The target was a peptidase inhibitor family I36 protein from Streptosporangiaceae.

Target sequence: MAANKRGWRYTTFFTALAVAAATVVGAPRPALAGHDGYCDVAAEDGNLCLYRDSDYTGGMLDFTRTDHNYTSSADVFWIDFSESGININDQVSSIVNAETRCVWYLYRDIEFGGGGFWLPIGTNISNLALVSGNYNDAISSHYKWTGTKECTNGSTGQ

Starting binder, a 74-residue minibinder: QNNMFFSKDELKELKKEVKDPEAKKLIEEMLKLEDKKDELINAEDKSMEKIEEVMDQIFVKHQKLRAILDKLAQ

Computed backbone of the complex, before any changes:
């Protein structure tokens, strides 16, 4: 558990065999709801909302963090505030980006593979089939990257 | 869009076209980082922390490359 470190991720680790352990984080925000069927447009830490059909329909899964693998059993669209059982991998057709501070990158393959595209702050895409890049029904992971200093829960470069 | 992410294939093509030595070197570094990311993703004992560290380096270099390309277009 726990290290106290200035930066993003707990570091770490090791573990064990030697006998001492500690890790560190900065103070996190209270958990905001991802995976609750509501696309949260709150000003500070809005959701990335991935919809099954075009024009923001057909079920939605909302995120506040990076998701490296959409094939997880937890990654299902919600319809009428209930889990639908339909996995989101390769099924996303429209996107609401409510982030005002952080940038998302969406990738064709899991684990940030296969090429990707930026989703700029405040940009929604009503139909991925109509934009170049051919990402309709094709995205499988996404990464939250710091776009500004005010983005406190995206990753930053070294 | 000014903030478009260059794919690995796009970086390879851009390397052939760009003449500026600083931009070319930066593209080469980004391609090595893309290869490192692919290696980490395919490792049997993958580490998301290491993958994310490499992704952060790629993103920073992408911004530097954009700045150079924008200046050259003037």
């Amino acid at each position: 558990m726990a290290a106290n470190k200035r930066g993003w991720r707990y570091t770490t680790f090791f573990t064990a065999l030697a006998v001492a352990a500690a890790t560190v984080v900065g103070a996190p925000r209270p958990a905001l709801a991802g995976h609750d069927g509501y696309c949260d447009v709150a000003a500070e830490d809005g959701n990335l909302c991935l919809y099954r059909d075009s024009d923001y329909t057909g079920g939605m899964l909302d995120f506040t963090r990076t998701d490296h693998n959409y094939t997880s059993s937890a990654d299902v669209f919600w319809i009428d505030f209930s889990e639908s059982g339909i996995n989101i991998n390769d099924q996303v057709s429209s996107i609401v980006n409510a982030e005002t501070r952080c940038v998302w990158y969406l990738y064709r393959d899991i684990e940030f593979g296969g090429g990707g595209f930026w989703l700029p702050i405040g940009t929604n895409i009503s139909n991925l089939a109509l934009v170049s890049g051919n990402y309709n029904d094709a995205i499988s992971s996404h990464y939250k990257w710091t776009g500004t200093k005010e983005c406190t829960n995206g990753s930053t470069g070294q | 869009q000014n903030n478009m992410f260059f794919s690995k294939d796009e970086l390879k093509e851009l390397k052939k076209e760009v003449k500026d030595p600083e931009a070319k070197k930066l593209i080469e570094e980004m391609l090595k980082l893309e290869d490192k990311k692919d290696e980490l993703i395919n490792a049997e004992d993958k580490s998301m922390e290491k993958i994310e560290e490499v992704m952060d380096q790629i993103f920073v270099k992408h911004q530097k490359l954009r700045a150079i390309l924008d200046k050259l277009a003037q």

Every structure and outcome described here came from a model's prediction, and none from an experiment.

When Q1W was introduced into the binder, binding to the target was predicted to stay about the same. The change put a large aromatic ring in place of a polar amide at the tip of the binder's N-terminal loop. Neither version could be placed reliably on the target, so there were no contacts to compare, and the starting design was kept.

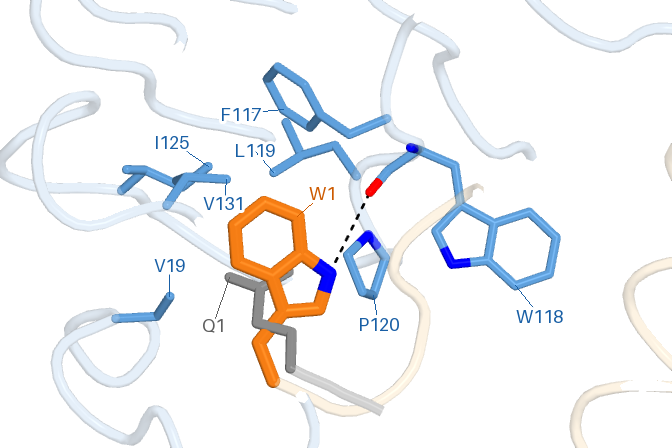
Q1W, with the old binder laid onto the new pose, the old side chain in gray, the new one in orange, and target residues including F117, W118 and P120 in blue. The close-ups each come from a single predicted structure, whose polar contacts are dashed; some don't hold up in repeat predictions, and the text doesn't count them.

Following E52Q, predicted affinity stayed near that of the starting design. This change in binder helix 3 removed a negative charge while preserving the size of the side chain. The binder's position on the target remained uncertain, and the mutant was set aside.

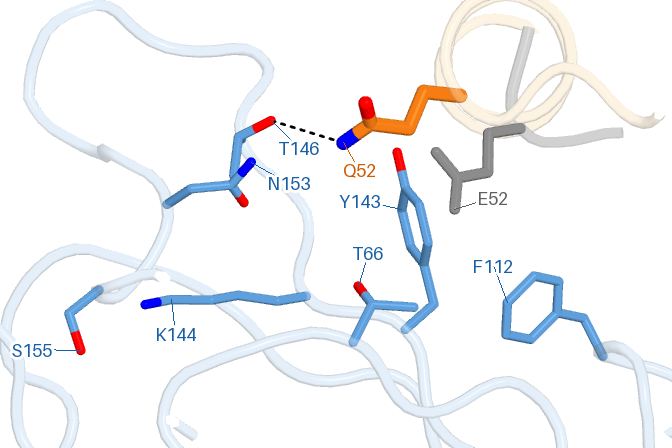
E52Q, shown with target residues including T66, F112 and Y143.

Applied to the starting design, N3I was predicted to be roughly neutral for binding. Isoleucine replaced a hydrogen-bonding amide in the N-terminal loop with a branched hydrocarbon. With no dependable complex for either sequence, the result said little about what this position preferred, and N3 stayed.

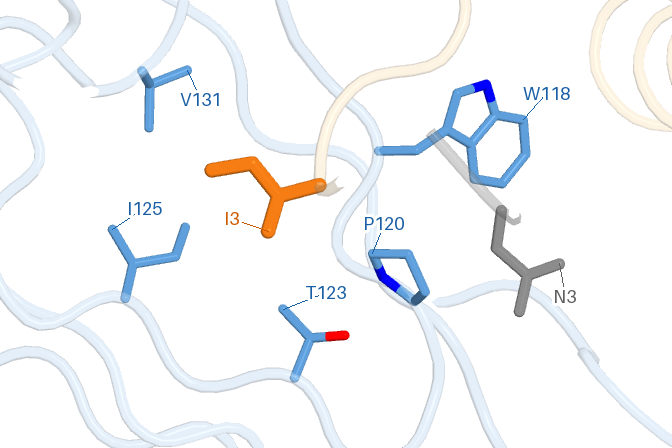
N3I, with the old binder superimposed on the new pose, beside target W118, P120 and I125.

Once D56T was in the sequence, computed affinity was essentially unchanged. Exchanging an acid on helix 3 for a small, neutral, hydroxyl-bearing residue still left the binding mode unresolved. The starting sequence remained the best design so far.

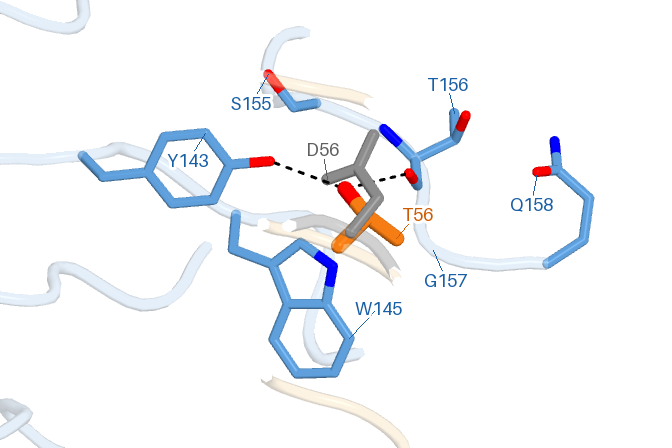
D56T, with Y143 and W145 among the target residues drawn.

The F6P mutant was predicted to bind the target more tightly than the best design so far. The binder now took up a well-defined position, although P6 itself, in the N-terminal loop, only grazed target G115. So light a contact could hardly explain the gain. Proline's ring restricts the backbone, and a reasonable inference was that it held the loop in a shape that let neighboring residues engage the target. F6P was carried forward.

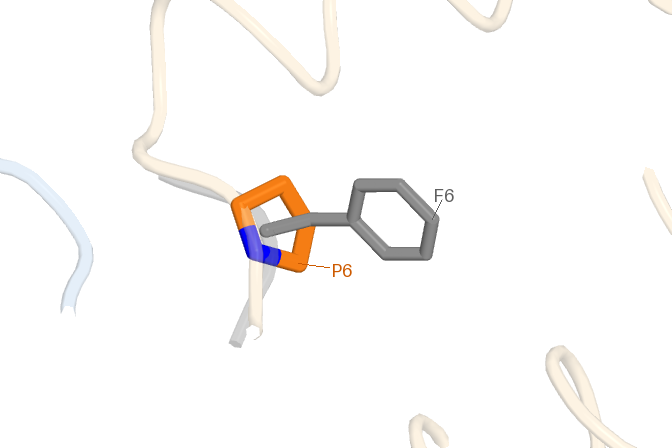
F6P, with the old binder laid onto the new pose and no target residue near enough to be drawn.

With Q63H, the modelled interaction with the target was about as favorable as before. Q63, on binder helix 3, had made no lasting contact, whereas histidine formed a hydrogen bond to target Y105 and rested against target W118. Added contacts thus did not guarantee a better design, perhaps because a polar group gives up bonds to water in order to make them. Glutamine was retained.

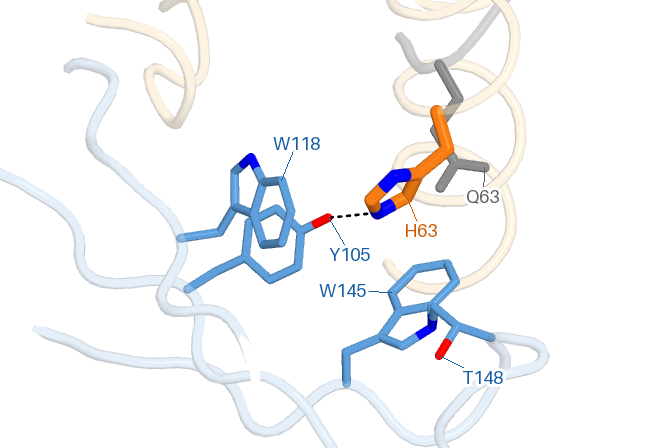
Q63H among target Y105, W118, W145 and T148.

When K37T was introduced, binding was predicted to weaken. K37 had reached from binder helix 2 to hydrogen-bond with the backbone of target F112, and the much shorter threonine found no stable partner. Elsewhere, binder K46 lost its salt bridge with target E111, and binder M48 and I51 came away from F112, although binder Q63 gained a hydrogen bond to target Y105. The lysine appeared to help secure this part of the binder to the target loop, and it was kept.

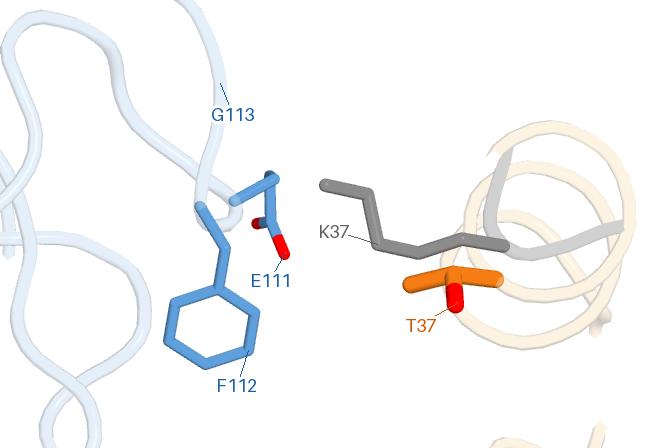
K37T beside target E111, F112 and G113.

Relative to the best design so far, predicted affinity fell sharply following M55W. M55, on helix 3, had nestled among target Y107, F112 and Y143, but with tryptophan there the binder could no longer be placed with confidence. Methionine is slim and flexible enough to adapt to the space between aromatic rings, and the rigid indole was probably too large for it. The change was dropped.

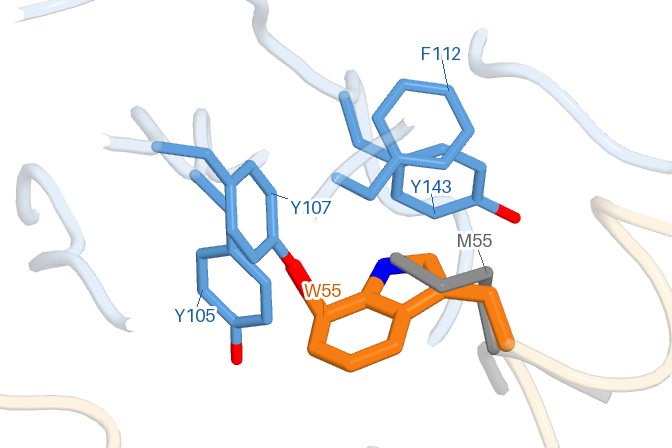
M55W with target Y105, Y107, F112 and Y143.

Applied to the best design so far, N3D was predicted to be detrimental to binding. Binder N3 had lain against target W118 and hydrogen-bonded to its backbone through both main chain and side chain. Aspartate still touched W118, but the hydrogen bonds disappeared and the binder shifted. A likely reason was that an amide can donate a hydrogen bond while a carboxylate cannot. N3I had also removed the amide without penalty, but in a binder that had no settled interface to lose. N3 stayed.

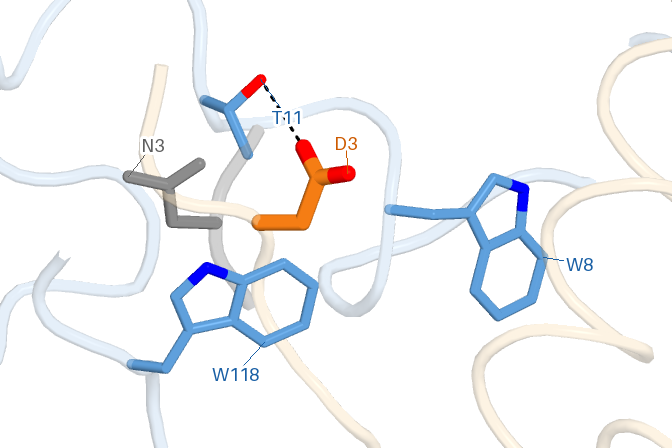
N3D, with the old binder overlaid on the new pose, and target W8, T11 and W118.

Once E52Y was in the sequence, predicted affinity was much higher. E52, on helix 3, had leaned on target Y143 and made a hydrogen bond to it through the binder's backbone. Tyrosine gave up that bond but stayed against Y143 and spread onto target T66 and F112. An aromatic ring probably suited this largely nonpolar patch better than a carboxylate, which is costly to bury. The earlier E52Q had supplied no ring, though it was also tested before the binder had a defined position. E52Y joined F6P in the best design so far.

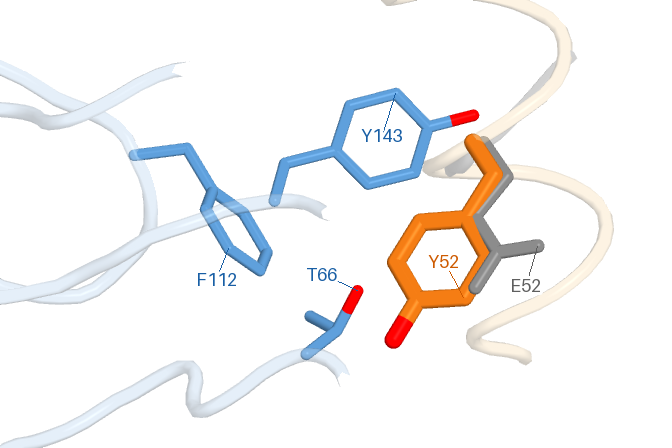
E52Y, with the old binder laid onto the new pose, next to target T66, F112 and Y143.

The F5M mutant was expected to bind less tightly than the best design so far. From the N-terminal loop, F5 had covered target Y105 and Y107 and the stretch from G115 to F117. Methionine preserved the main-chain hydrogen bond with target G116, but its packing was limited to Y105. A thin, flexible chain apparently could not cover this surface as a flat ring did, and F5 was retained.

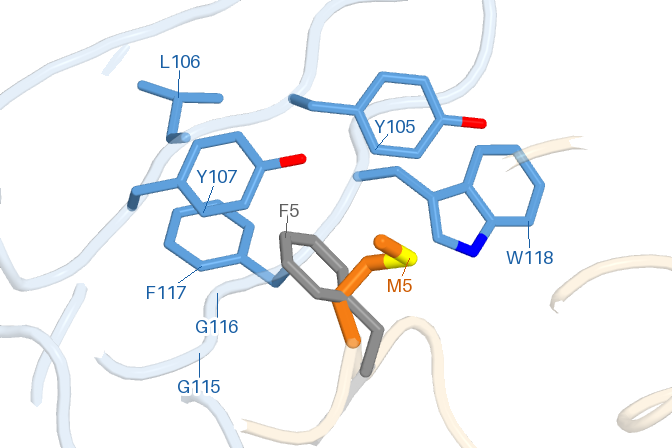
F5M with target residues including Y105, Y107, G115, G116 and F117.

With K37L, interaction with the target was predicted to be strongly disfavored. Like threonine, leucine lost the hydrogen bond to the backbone of target F112 and made no persistent contact in its place. Binder D56 also lost a hydrogen bond to target W145, and new ones from the binder's Y52 backbone to target Y143 and from binder Q63 to target Y105 did not compensate. Together, the polar and nonpolar replacements suggested that the site called for lysine's long reach and terminal amine. K37 stayed.

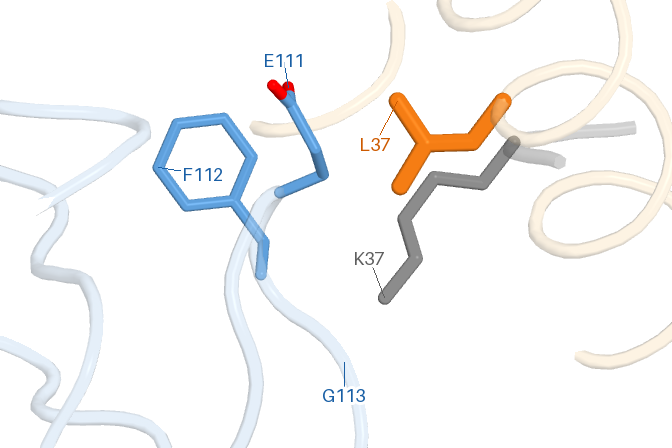
K37L, drawn with target E111, F112 and G113.

When E10D was introduced, modelled binding weakened. The change kept the charge and shortened a side chain on binder helix 1 by one methylene. Neither residue was in sustained contact with the target, so the contacts did not explain the result. Aspartate's poorer tendency to form a helix was one possible cause. The mutant was not taken further.

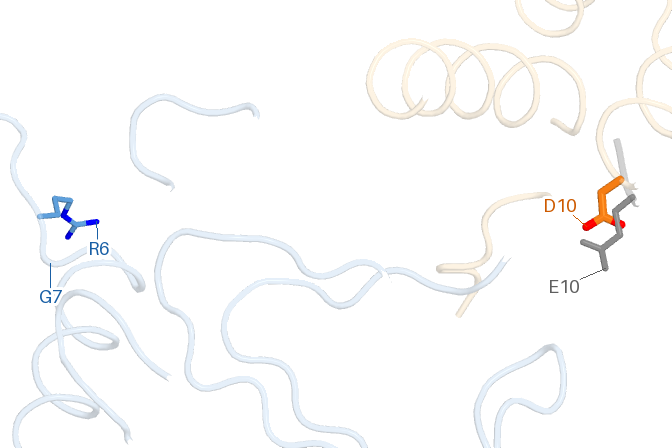
E10D with target R6 and G7.

Following P6F, computed affinity dropped far below that of the best design so far. This change restored the starting residue in the N-terminal loop, and phenylalanine, like proline, merely brushed target G115. The contacts again offered no explanation, but the exchange had now favored proline in both directions, consistent with an effect on loop shape. P6 was kept.

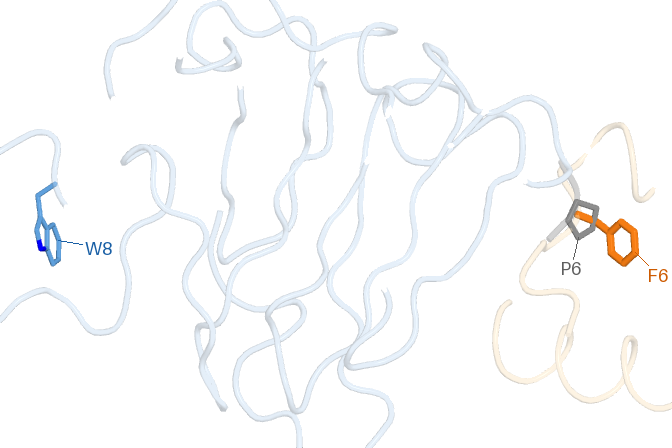
P6F, shown with target W8.

Applied to the best design so far, F59L was predicted to be beneficial for binding. F59, on helix 3, had sat against target Y105 and Y143, and leucine kept both while also reaching target W145. Binder K37 gained a hydrogen bond to the backbone of target E111, and the backbone of binder Y52 gained one to Y143, while binder D56 lost its bond to W145. The smaller hydrophobic side chain may have let the helix seat more comfortably on the target's strands. The best design so far became F6P+E52Y+F59L.

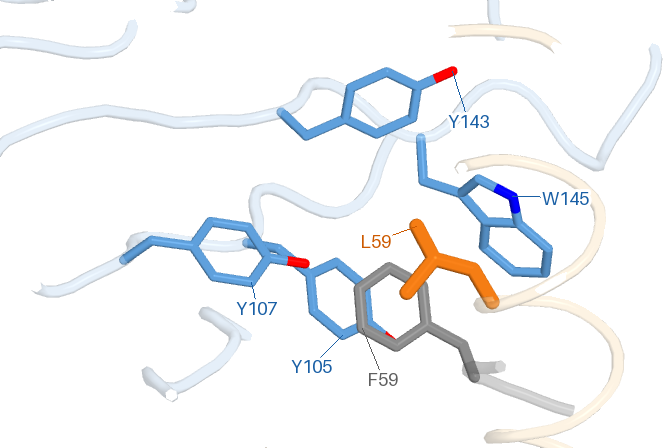
F59L among target Y105, Y107, Y143 and W145.

Once L59E was in the sequence, predicted affinity was lower. Glutamate maintained the contacts with target Y105, Y143 and W145 and added a hydrogen bond to target Y107. Binder M4, D56 and V60 also picked up packing against target G133, Y143 and W145, respectively. The contacts alone would have suggested an improvement, but the cost of burying a charge among aromatic rings probably outweighed them. Leucine remained.

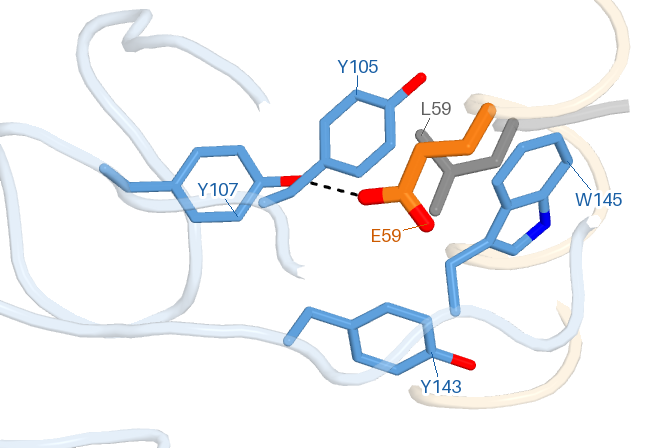
L59E, drawn with target Y105, Y107, Y143 and W145.

The F5R mutant was predicted to bind about as tightly as the best design so far. In this background, binder F5 lay against target Y105 and Y107 and shared a main-chain hydrogen bond with target G116. Arginine preserved all of this and added a hydrogen bond to Y107. Meanwhile, binder H62 moved from target W118 to Y105, and binder M4 lost touch with target S132 and Y135. Arginine's flat guanidinium group may have stood in for the ring, holding the Y107 contact that methionine had lost. The change was not adopted.

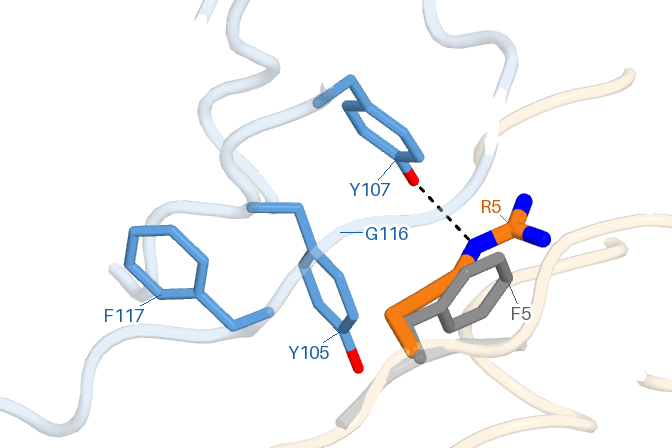
F5R beside target Y105, Y107, G116 and F117.

With F5Y, the predicted strength of the interaction was largely unaffected. Tyrosine kept the contacts with target Y105 and Y107 and the main-chain bond to target G116, and it also pressed against that glycine. This fitted the idea that the position suited a planar group able to span the two target tyrosines, with the extra hydroxyl adding little. F5 stayed.

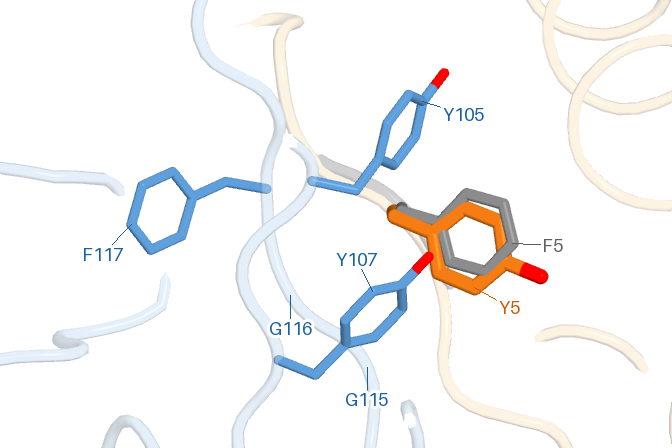
F5Y with target Y105, Y107, G115, G116 and F117.

When D56F was introduced, binding was predicted to weaken. D56, on helix 3, had formed a hydrogen bond to target Y143, and phenylalanine traded it for contact with target W145 and G147. The added nonpolar surface apparently did not repay the lost polar interaction. D56T had been neutral, but before the binder had a reliable position in which such a bond could matter. Aspartate was retained.

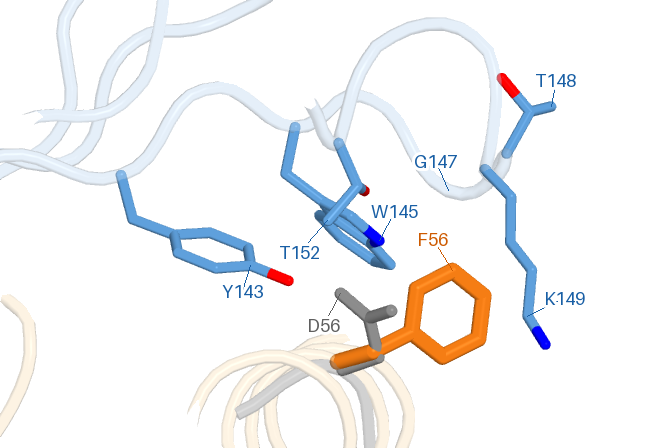
D56F with target residues including Y143, W145 and G147.

The best design overall was F6P+E52Y+F59L. It was predicted to bind far better than the starting design, and its interface was modelled with confidence.

Final sequence: QNNMFPSKDELKELKKEVKDPEAKKLIEEMLKLEDKKDELINAEDKSMEKIYEVMDQILVKHQKLRAILDKLAQ

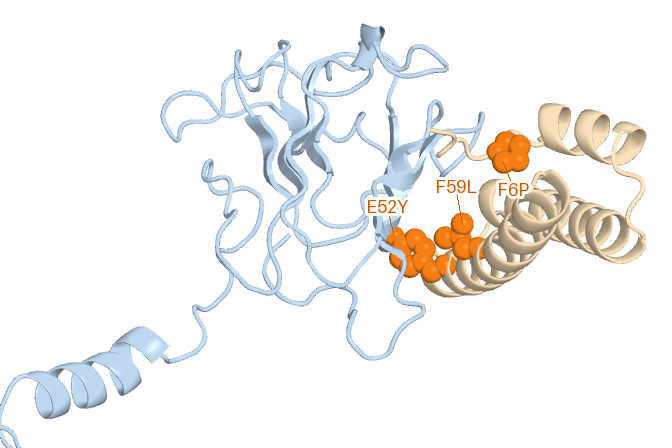
The whole final complex, with the target in pale blue, the binder in pale orange, and the side chains changed by F6P+E52Y+F59L as orange spheres.

The predictions favored a binder that laid helix 3 across the target's aromatic surface of Y105, Y107, F112, Y143 and W145, using uncharged side chains of well-matched size. On the binder, this meant tyrosine at 52, flexible methionine at 55, and leucine in preference to phenylalanine at 59. Beside them, aspartate at 56 supplied a hydrogen bond to target Y143. At the target's E111 and F112 loop, the predictions favored lysine at binder position 37 for its bonds to the backbone. Binder K46 formed a salt bridge with this loop and binder I41 and I51 rested on it, though none of these was varied.

In the binder's N-terminal loop, the favored residues were asparagine at 3 to bond with the backbone of target W118, a planar side chain at 5 (phenylalanine, tyrosine or arginine) against target Y105 and Y107, and proline at 6, probably to shape the loop. The binder changes to avoid, according to the predictions, were above all tryptophan at 55, leucine at 37 and phenylalanine at 6. Also disfavored were an acid at 3 or 59, methionine at 5, threonine at 37, phenylalanine at 56 and, even without a lasting target contact, aspartate at 10.